# Replacing residues in a minibinder for a bacterial glycosyl transferase

The target, from a bacterial family 1 glycosyl transferase: MKKIALIGNYPPRKCGIATFTHDLNEGLKAAGVLMVVIAINDGIARYDYPDDVGLQIEQNEIASYINAAYYLNTNEFDAIILQHEFGIFGGPDGQHVIQLLRRLRIPVITTFHTILDDPSDSTAKKFF

The starting minibinder, 70 residues long: EIYILIHIPDDDDDDDDAIATIADDDDDSGKDYDEFSERRERIIVVKFKSSSSSASAIDFIARLVLKLLD

Structure prediction before any mutation:
Amino acid sequence: MKKIALIGNYPPRKCGIATFTHDLNEGLKAAGVLMVVIAINDGIARYDYPDDVGLQIEQNEIASYINAAYYLNTNEFDAIILQHEFGIFGGPDGQHVIQLLRRLRIPVITTFHTILDDPSDSTAKKFF
Amino acid sequence: EIYILIHIPDDDDDDDDAIATIADDDDDSGKDYDEFSERRERIIVVKFKSSSSSASAIDFIARLVLKLLD
Repeated sequence: MKKIALIGNYPPRKCGIATFTHDLNEGLKAAGVLMVVIAINDGIARYDYPDDVGLQIEQNEIASYINAAYYLNTNEFDAIILQHEFGIFGGPDGQHVIQLLRRLRIPVITTFHTILDDPSDSTAKKFF
Repeated sequence: EIYILIHIPDDDDDDDDAIATIADDDDDSGKDYDEFSERRERIIVVKFKSSSSSASAIDFIARLVLKLLD
């Protein structure tokens, strides 16, 4: 049985990425994958997430990214899917997410929804 | 367009390859900005052209992820 963590914005937070993340989660669940969503909070509103959300990252609190890395490494996930777009992750140029990614020991599939010029922007460059 | 980047950490090779690399004199000092990892990860870049909908992208991503885990 496959177990996958899906990191991104999630309903009831309203944005195009949240809709995409939700639909991907539902598709993988329908394929028989055990899914845990890790939702990103913007600090503006308090969201009542569905049970699919097992952990929350505070966009502007770097410690929550580090905590998420330990959670992900210690709960027997087979892979991690990360939804990336500018503005989802906090820190200068979205750099807090790098602190999560550098600590992960599990395969990570990152989807880049907006590439302004090419994959060589500052955050994407760290993955190449 | 959607870019998909896949990082696969190589746990099986960390012990042996890390030791062999340390046998070199000095590494590039500019590596202080990133983890010193020797780039043992496989990085796969997949470009997906979304001509019709996010549903096509979701189906592609789901199939890709399941294939990689198989």

The site is largely hydrophobic. Binder strand 1 pairs with a target strand through backbone hydrogen bonds to Val108, Thr110 and Phe112. Binder helix 2 lies against target Phe20, Leu24, Leu28, Ile81 and Ile109, while binder strand 3 meets target Phe128.

All structures and changes in binding described here are computed rather than measured. Each trial makes replacements in the best design so far, called the parent, and is compared with it.

## Trial 1: H7R, K47R and V65T

Binder His7, in strand 1, pairs with the backbone of target Val108, and binder Val65, in helix 2, touches target Ile81 and Ile109. Binder Lys47, in strand 3, makes no lasting contact. Which way, if any, do these replacements move binding?

Prediction: Upward. Arg7 keeps the pairing and adds a hydrogen bond to the backbone of target Leu101, while Thr65 keeps valine's partners. Binder Ile2 and Ile8 lose their contacts. Arginine's reach may help, but its effect is not isolated. All three replacements are carried forward.

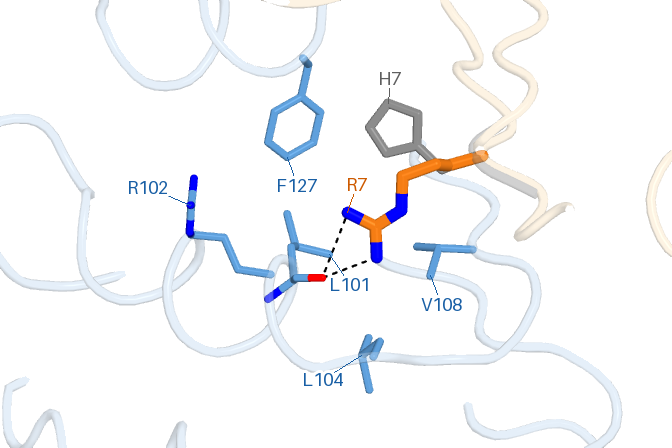
H7R near target Leu101 and Val108, with the old side chain gray, the new one orange and target residues blue. In every panel, a dashed line is a polar contact in that particular model; the description keeps to bonds found in a majority of the models.

## Trial 2: Y3V

Binder Tyr3, in strand 1, pairs with the backbone of target Phe112 and rests against target Phe112 and Ile115. If we make Y3V, do we lose affinity?

Prediction: No, we gain it. Val3 keeps the backbone bond but gives up the ring's packing. The contacts do not explain the gain, though valine's preference for strands may steady the pairing. Y3V joins the parent.

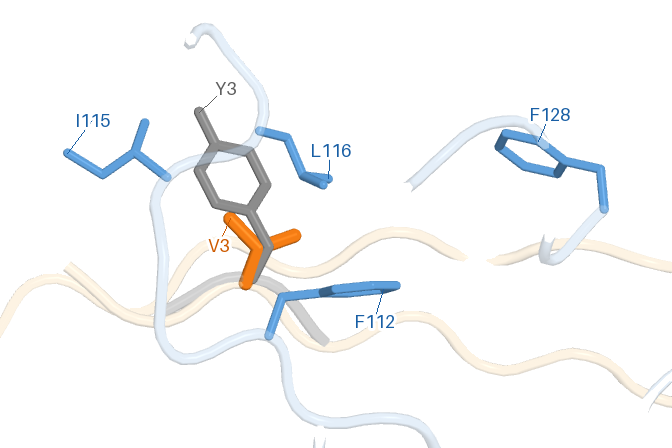
Y3V beside target Phe112, Ile115 and Leu116.

## Trial 3: I4T

Binder Ile4, in strand 1, only grazes target Ile109 and Thr110. Is I4T affinity-enhancing, affinity-reducing or affinity-neutral?

Prediction: Strongly affinity-reducing. Thr4 grazes the same residues and target Thr111, so the contacts reveal little. Both side chains branch at the beta carbon, which suggests that the cost comes from lost hydrophobic bulk or a poorly accommodated hydroxyl. The parent stays.

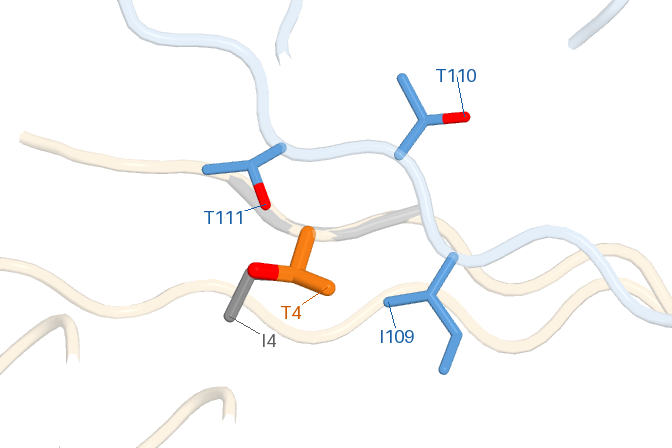
I4T opposite target Ile109, Thr110 and Thr111.

## Trial 4: D28W, R47H, I58L and L69Y

In binder helix 2, Ile58 touches target Phe20, Asp23 and Leu24. Binder Leu69 nestles among target Lys2, Ile4, Asp78 and Ala79, its backbone bonded to that lysine. Binder Asp28 (loop) and Arg47 (strand 3) lack regular partners. In what direction does binding move?

Prediction: Sharply downward, and the binder can no longer be placed reliably. Tyrosine may be too large for the Leu69 niche, but any of the four could contribute. None is kept.

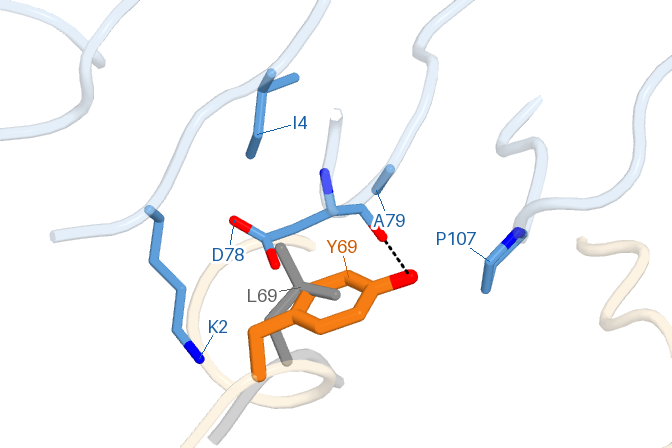
L69Y with target Lys2, Ile4, Asp78 and Ala79.

## Trial 5: L5I, E38Y, A57L and D70Q

Binder Leu5, in strand 1, pairs with target Thr110 and touches target Phe112 and Phe128. Binder Ala57, in helix 2, meets target Phe20. Binder Glu38 (strand 2) and terminal Asp70 have no stable contacts. Do these replacements cost affinity?

Prediction: No, affinity rises. Ile5 adds target Ala124, Leu57 stays on target Phe20, and binder Ile61 gains target Thr111. Tyr38 and Gln70 do not engage. A strand-favoring isoleucine and a larger hydrophobic residue at 57 are both plausible contributors. All four enter the parent.

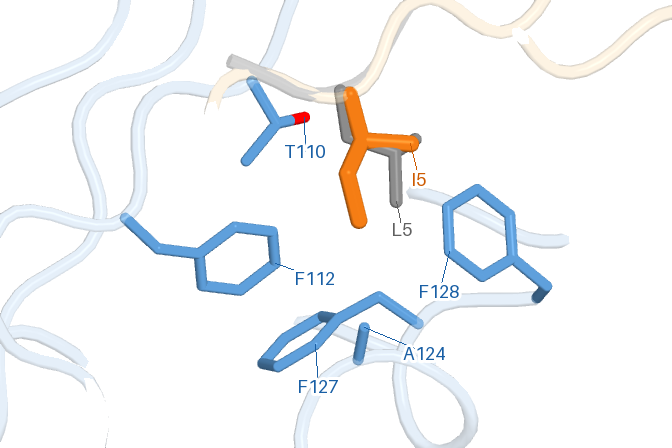
L5I among target Thr110, Phe112, Ala124 and Phe128.

## Trial 6: I6V, A20R and V45I

Binder Ile6, in strand 1, lies against target Ile109. Binder Ala20 (helix 1) and Val45 (strand 3) have no persistent contact in this parent. How would you categorise the effect on affinity?

Prediction: Affinity-neutral. Val6 still reaches target Ile109, Ile45 touches target Phe128, and Arg20 finds no partner. These small changes in hydrophobic size seem tolerated, or may offset each other. The parent is unchanged.

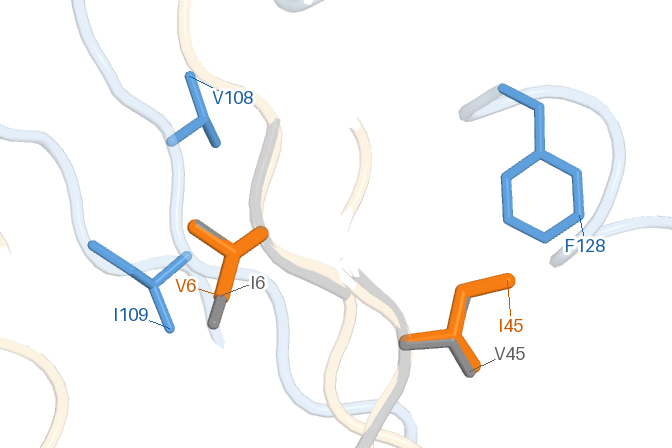
I6V and V45I with target Val108, Ile109 and Phe128.

## Trial 7: D12P

Binder Asp12 sits in a loop with no sustained target contact. In what direction, if any, does D12P move binding?

Prediction: No direction; it stays about level. Pro12 is equally uninvolved, suggesting that neither charge nor flexibility here matters much. The parent keeps aspartate.

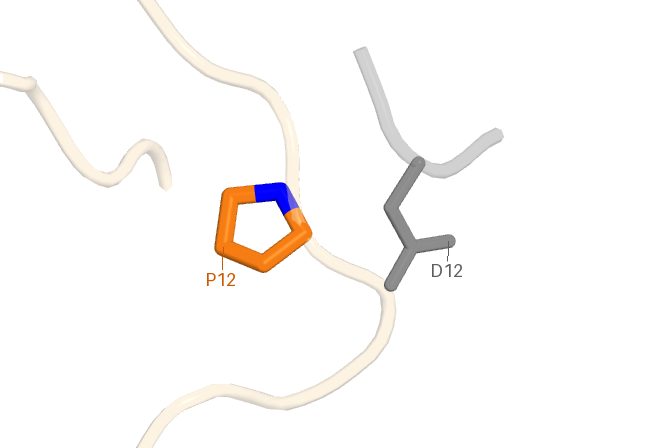
D12P, with the old binder laid onto the new pose and no target residue near enough to draw.

## Trial 8: A62V

Binder Ala62, in helix 2, touches target Leu28. If we make A62V, do we lose affinity?

Prediction: No, affinity is about the same. Val62 adds target Gly27, and binder Thr65 replaces binder Leu66 against target Leu28. However, binder Ile61 loses target Thr111, and binder Arg39 loses its hydrogen bond to the backbone of target Arg102. The added bulk appears merely to redistribute contacts, and it is not kept.

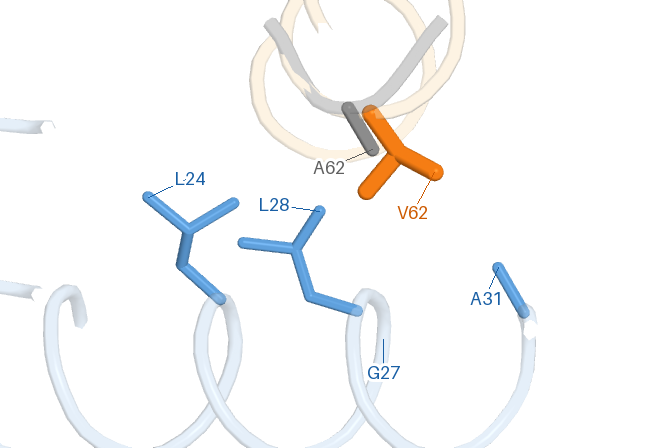
A62V facing target Leu24, Gly27 and Leu28.

## Trial 9: E35Q, I61Y and T65M

In helix 2, binder Ile61 contacts target Phe20, Leu24 and Thr111, and binder Thr65 contacts target Ile81 and Ile109. Binder Glu35, in strand 2, brushes target Arg102. Is this set affinity-enhancing, affinity-reducing or affinity-neutral?

Prediction: Affinity-reducing, by a wide margin. Tyr61 hydrogen-bonds to target Thr111 and reaches Ile81 and Ile109, but leaves target Phe20. Met65 meets target Ile4, Leu28 and Ile81. Gln35 has no partner, and binder Ala62 loses target Leu28. Two larger side chains may disturb the seating of the helix despite their new contacts. The parent stands.

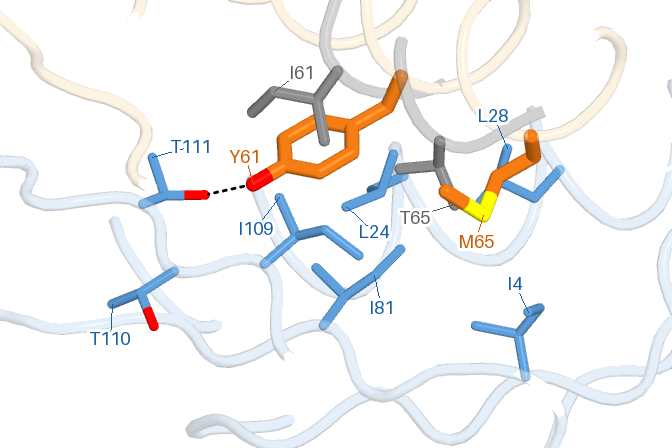
I61Y and T65M amid target Leu24, Leu28, Ile81 and Thr111.

## Trial 10: R40G

Binder Arg40 is a loop residue without a regular target partner. Which way, if any, does R40G shift binding?

Prediction: Upward. Gly40 makes no contact itself, but binder Phe36 and Tyr38 now lie against target Phe128, while some contacts elsewhere lapse. Glycine allows backbone angles that other residues disfavor, which may let strand 2 settle against the target. R40G is carried forward.

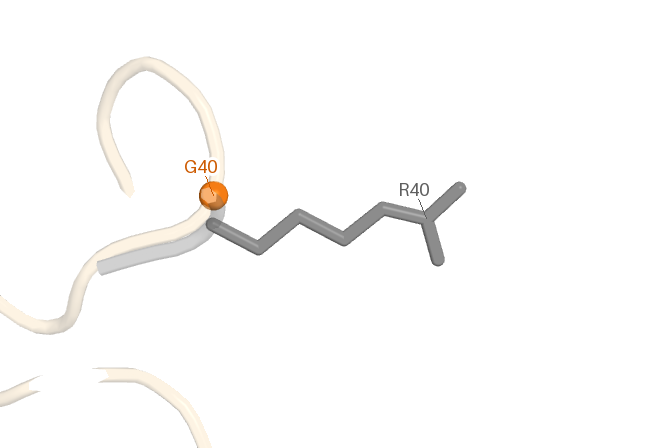
R40G, with no target residue close enough to show.

## Trial 11: I5L, R7Y, I8V and L57K

In strand 1, binder Ile5 touches target Phe112, Ala124 and Phe128. Binder Arg7 bonds to target Leu101 and Val108 and also touches Phe128, while binder Ile8 is unengaged. Binder Leu57 meets target Phe20 from helix 2. Do we lose affinity with these replacements?

Prediction: Yes, affinity falls steeply, and the binder shifts position. Leu5 keeps only its backbone bond to target Thr110, and Tyr7 trades arginine's contacts for target Phe112. Lys57 still meets target Phe20, and Val8 remains free. Weaker anchoring of strand 1 is a likely cause. Nothing is kept.

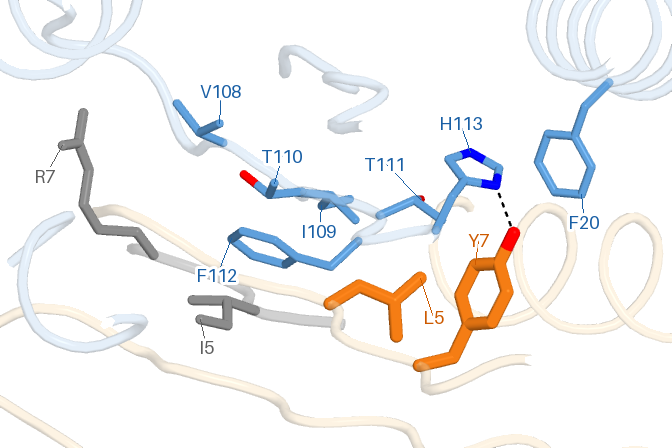
I5L and R7Y along target Val108, Thr110 and Phe112.

## Trial 12: I2P

Binder Ile2, at the start of strand 1, rests on target His113. Does I2P enhance affinity, reduce it or leave it alone?

Prediction: It is affinity-neutral. Pro2 only skims target Phe112 and His113. Binder Ser54 gains target Phe20 as binder Phe36 loses target Phe128. Proline often disrupts strands but may be tolerable this near the end. The parent retains Ile2.

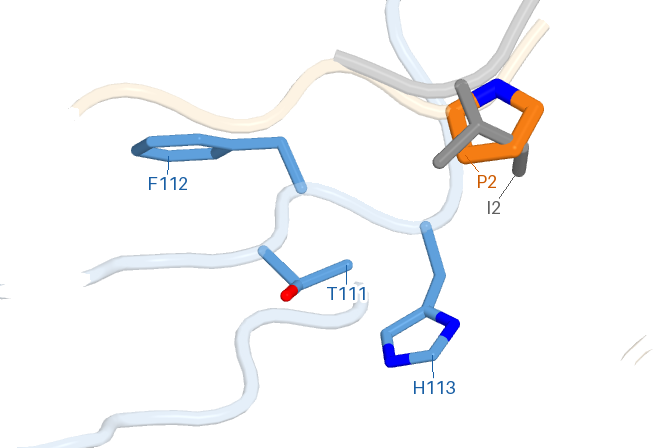
I2P next to target Thr111, Phe112 and His113.

## Trial 13: D24R, S56K and A62V

Binder Asp24 (loop) and Ser56 (helix 2) have no consistent contacts, while binder Ala62 touches target Leu28. Where does binding go?

Prediction: It stays roughly put. Val62 keeps target Leu28, and neither new positive charge engages. Binder Glu1 gains a backbone bond to target Ile115 but approaches the like-charged target Asp117, and helix 2 sheds some packing. Gains and losses may cancel. The parent remains.

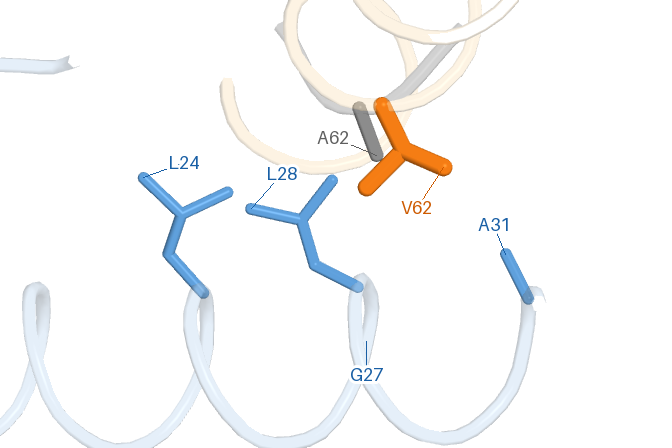
A62V near target Gly27, Leu28 and Ala31.

## Trial 14: I2V, R7K, L66Q and L68K

Binder Ile2 touches target His113, and binder Arg7 reaches the backbone of target Leu101. In helix 2, binder Leu66 brushes target Leu28, Ala31 and Val33, and binder Leu68 covers target Ile109. If we replace all four, do we lose affinity?

Prediction: Yes, affinity falls. Val2 keeps its partner, and Lys7 bonds to target Leu104 in place of Leu101. Gln66 meets target Ala31 and Lys68 moves to target Pro107, while binder Thr65 also loses target Ile109. Polar residues probably suit this hydrophobic patch poorly, though the change at 7 may share the blame. All are dropped.

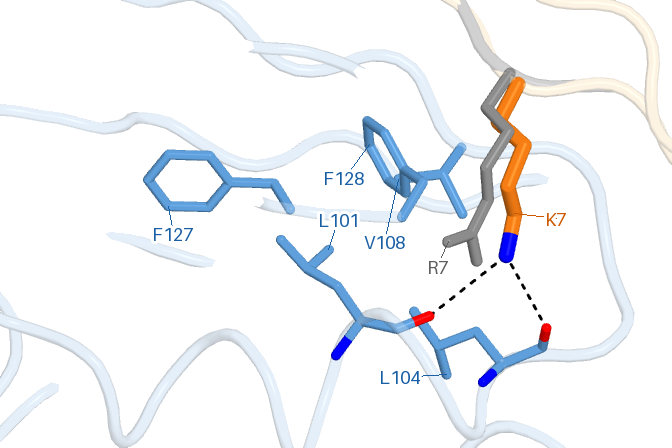
R7K with target Leu101, Leu104, Val108 and Phe128.

## Trial 15: V3L, I6V and Y38F

In the binder's strands, Val3 pairs with target Phe112 and touches target Leu116, Ile6 touches target Ile109, and Tyr38 touches target Phe128. Which affinity category fits this set?

Prediction: Affinity-neutral. Leu3 keeps the backbone bond and leans on target Phe112, while Val6 and Phe38 hold the same partners as before. The hydroxyl of binder Tyr38 appears dispensable. The parent does not change.

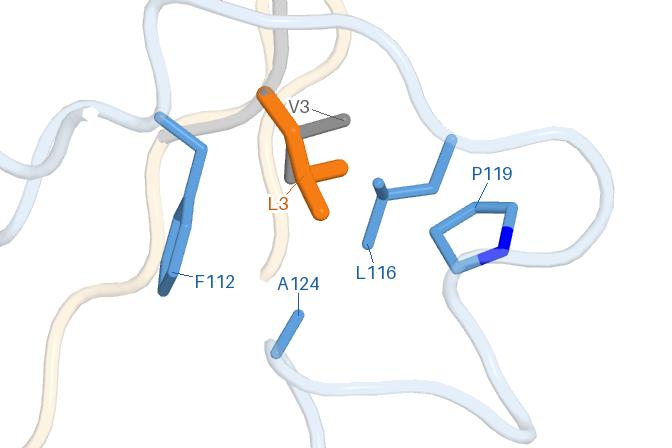
V3L beside target Phe112, Leu116 and Pro119.

## Trial 16: P9R, L57F and I61V

Binder Pro9, in strand 1, sits against target Ile106 and Pro107. Binder Leu57 and Ile61 share target Phe20, and Ile61 also touches target Leu24 and Thr111. In what direction, if any, does binding move?

Prediction: Downward. Arg9 bonds to the backbone of target Leu104 but lies close to the positive target Arg105. Phe57 keeps target Phe20, which the shorter Val61 loses. Charge repulsion and thinner packing could both contribute. None is carried forward.

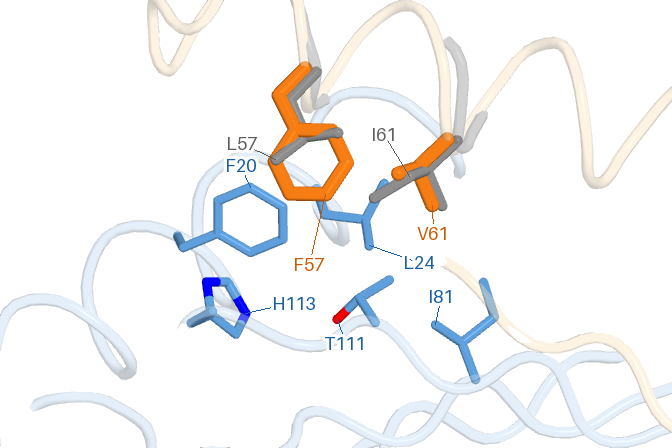
I61V and L57F with target Phe20, Leu24 and Thr111.

## Trial 17: I4A, I5T, I58F and L66D

In strand 1, binder Ile4 touches target Thr111, and binder Ile5 touches target Phe112, Ala124 and Phe128. In helix 2, binder Ile58 meets target Phe20, Asp23 and Leu24, and binder Leu66 skims target Leu28. Do these replacements cost affinity?

Prediction: Yes, a great deal. No dependable bound arrangement emerges, so new contacts cannot be read. Stripping hydrophobic surface from the strand while adding bulk and charge to the helix may undermine both. The parent stays.

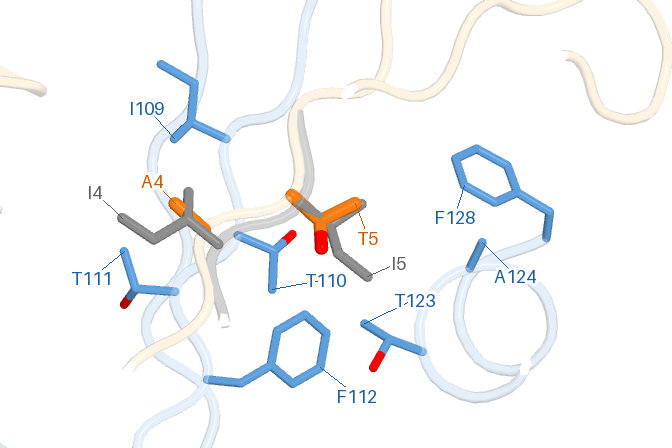
I5T and I4A with target Thr111, Phe112, Ala124 and Phe128.

## Trial 18: I2A, R7A, L64Y and L66E

Binder Ile2 touches target His113, and binder Arg7 engages target Leu101, Val108 and Phe128. In helix 2, binder Leu64 grazes target Ile109, and binder Leu66 grazes target Leu28, Ala31 and Val33. Is the set affinity-enhancing, affinity-reducing or affinity-neutral?

Prediction: Strongly affinity-reducing, with the binder's placement uncertain. Alanine cannot make arginine's side-chain interactions, and Glu66 would put a charge beside hydrophobic residues, but neither explanation is tested alone. The set is discarded.

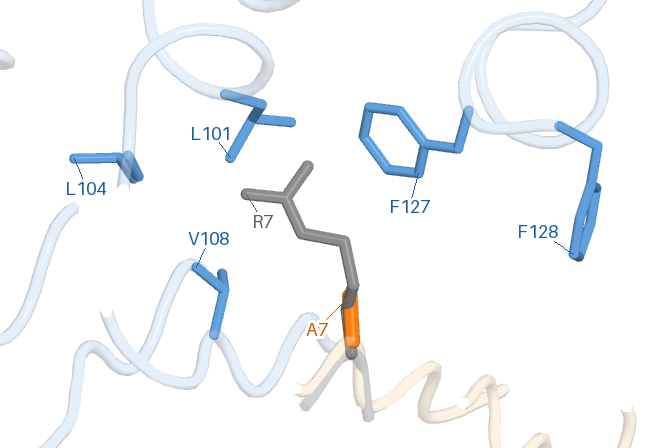
R7A with target Leu101, Val108 and Phe128.

## The resulting design

The best design carries Y3V, L5I, H7R, E38Y, R40G, K47R, A57L, V65T and D70Q. It is predicted to bind far better than the start, and its interface is modelled with confidence.

Its sequence: EIVIIIRIPDDDDDDDDAIATIADDDDDSGKDYDEFSYRGERIIVVRFKSSSSSASLIDFIARLTLKLLQ

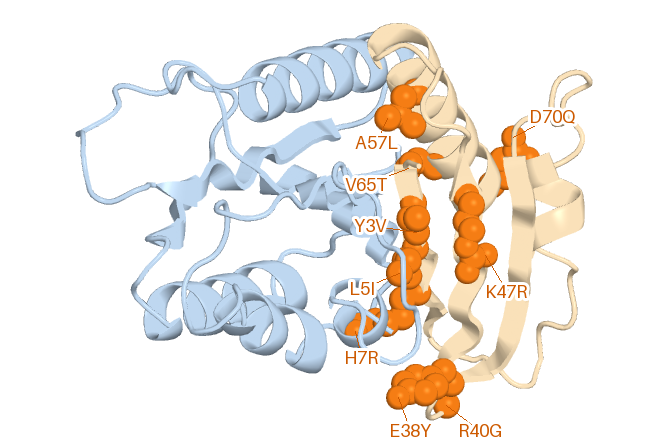
The whole final complex, with the target pale blue, the binder pale orange and side chains that differ from the start as orange spheres.

## What this target wants from a binder

The predictions favor a binder strand paired with target Val108, Thr110 and Phe112, with beta-branched hydrophobic residues at binder positions 3 to 6. Single replacements support valine over tyrosine at 3 and isoleucine over threonine at 4. Binder Arg7 adds a bond to target Leu101, though it is only tested alongside other replacements. Glycine is favored at binder position 40, perhaps because it helps the aromatic residues at 36 and 38 reach target Phe128.

On binder helix 2, the predictions favor medium-sized aliphatic side chains: Leu57, Ile58 and Ile61 around target Phe20, Leu68 on target Ile109, and Leu69 beside target Ile4 and Ala79. Compact residues fit at binder positions 62 and 65.

Combined replacements suggest what to avoid: bulky residues at binder positions 58, 61, 65 and 69, polar or charged ones at 66 and 68, and a positive charge at 9, next to target Arg105.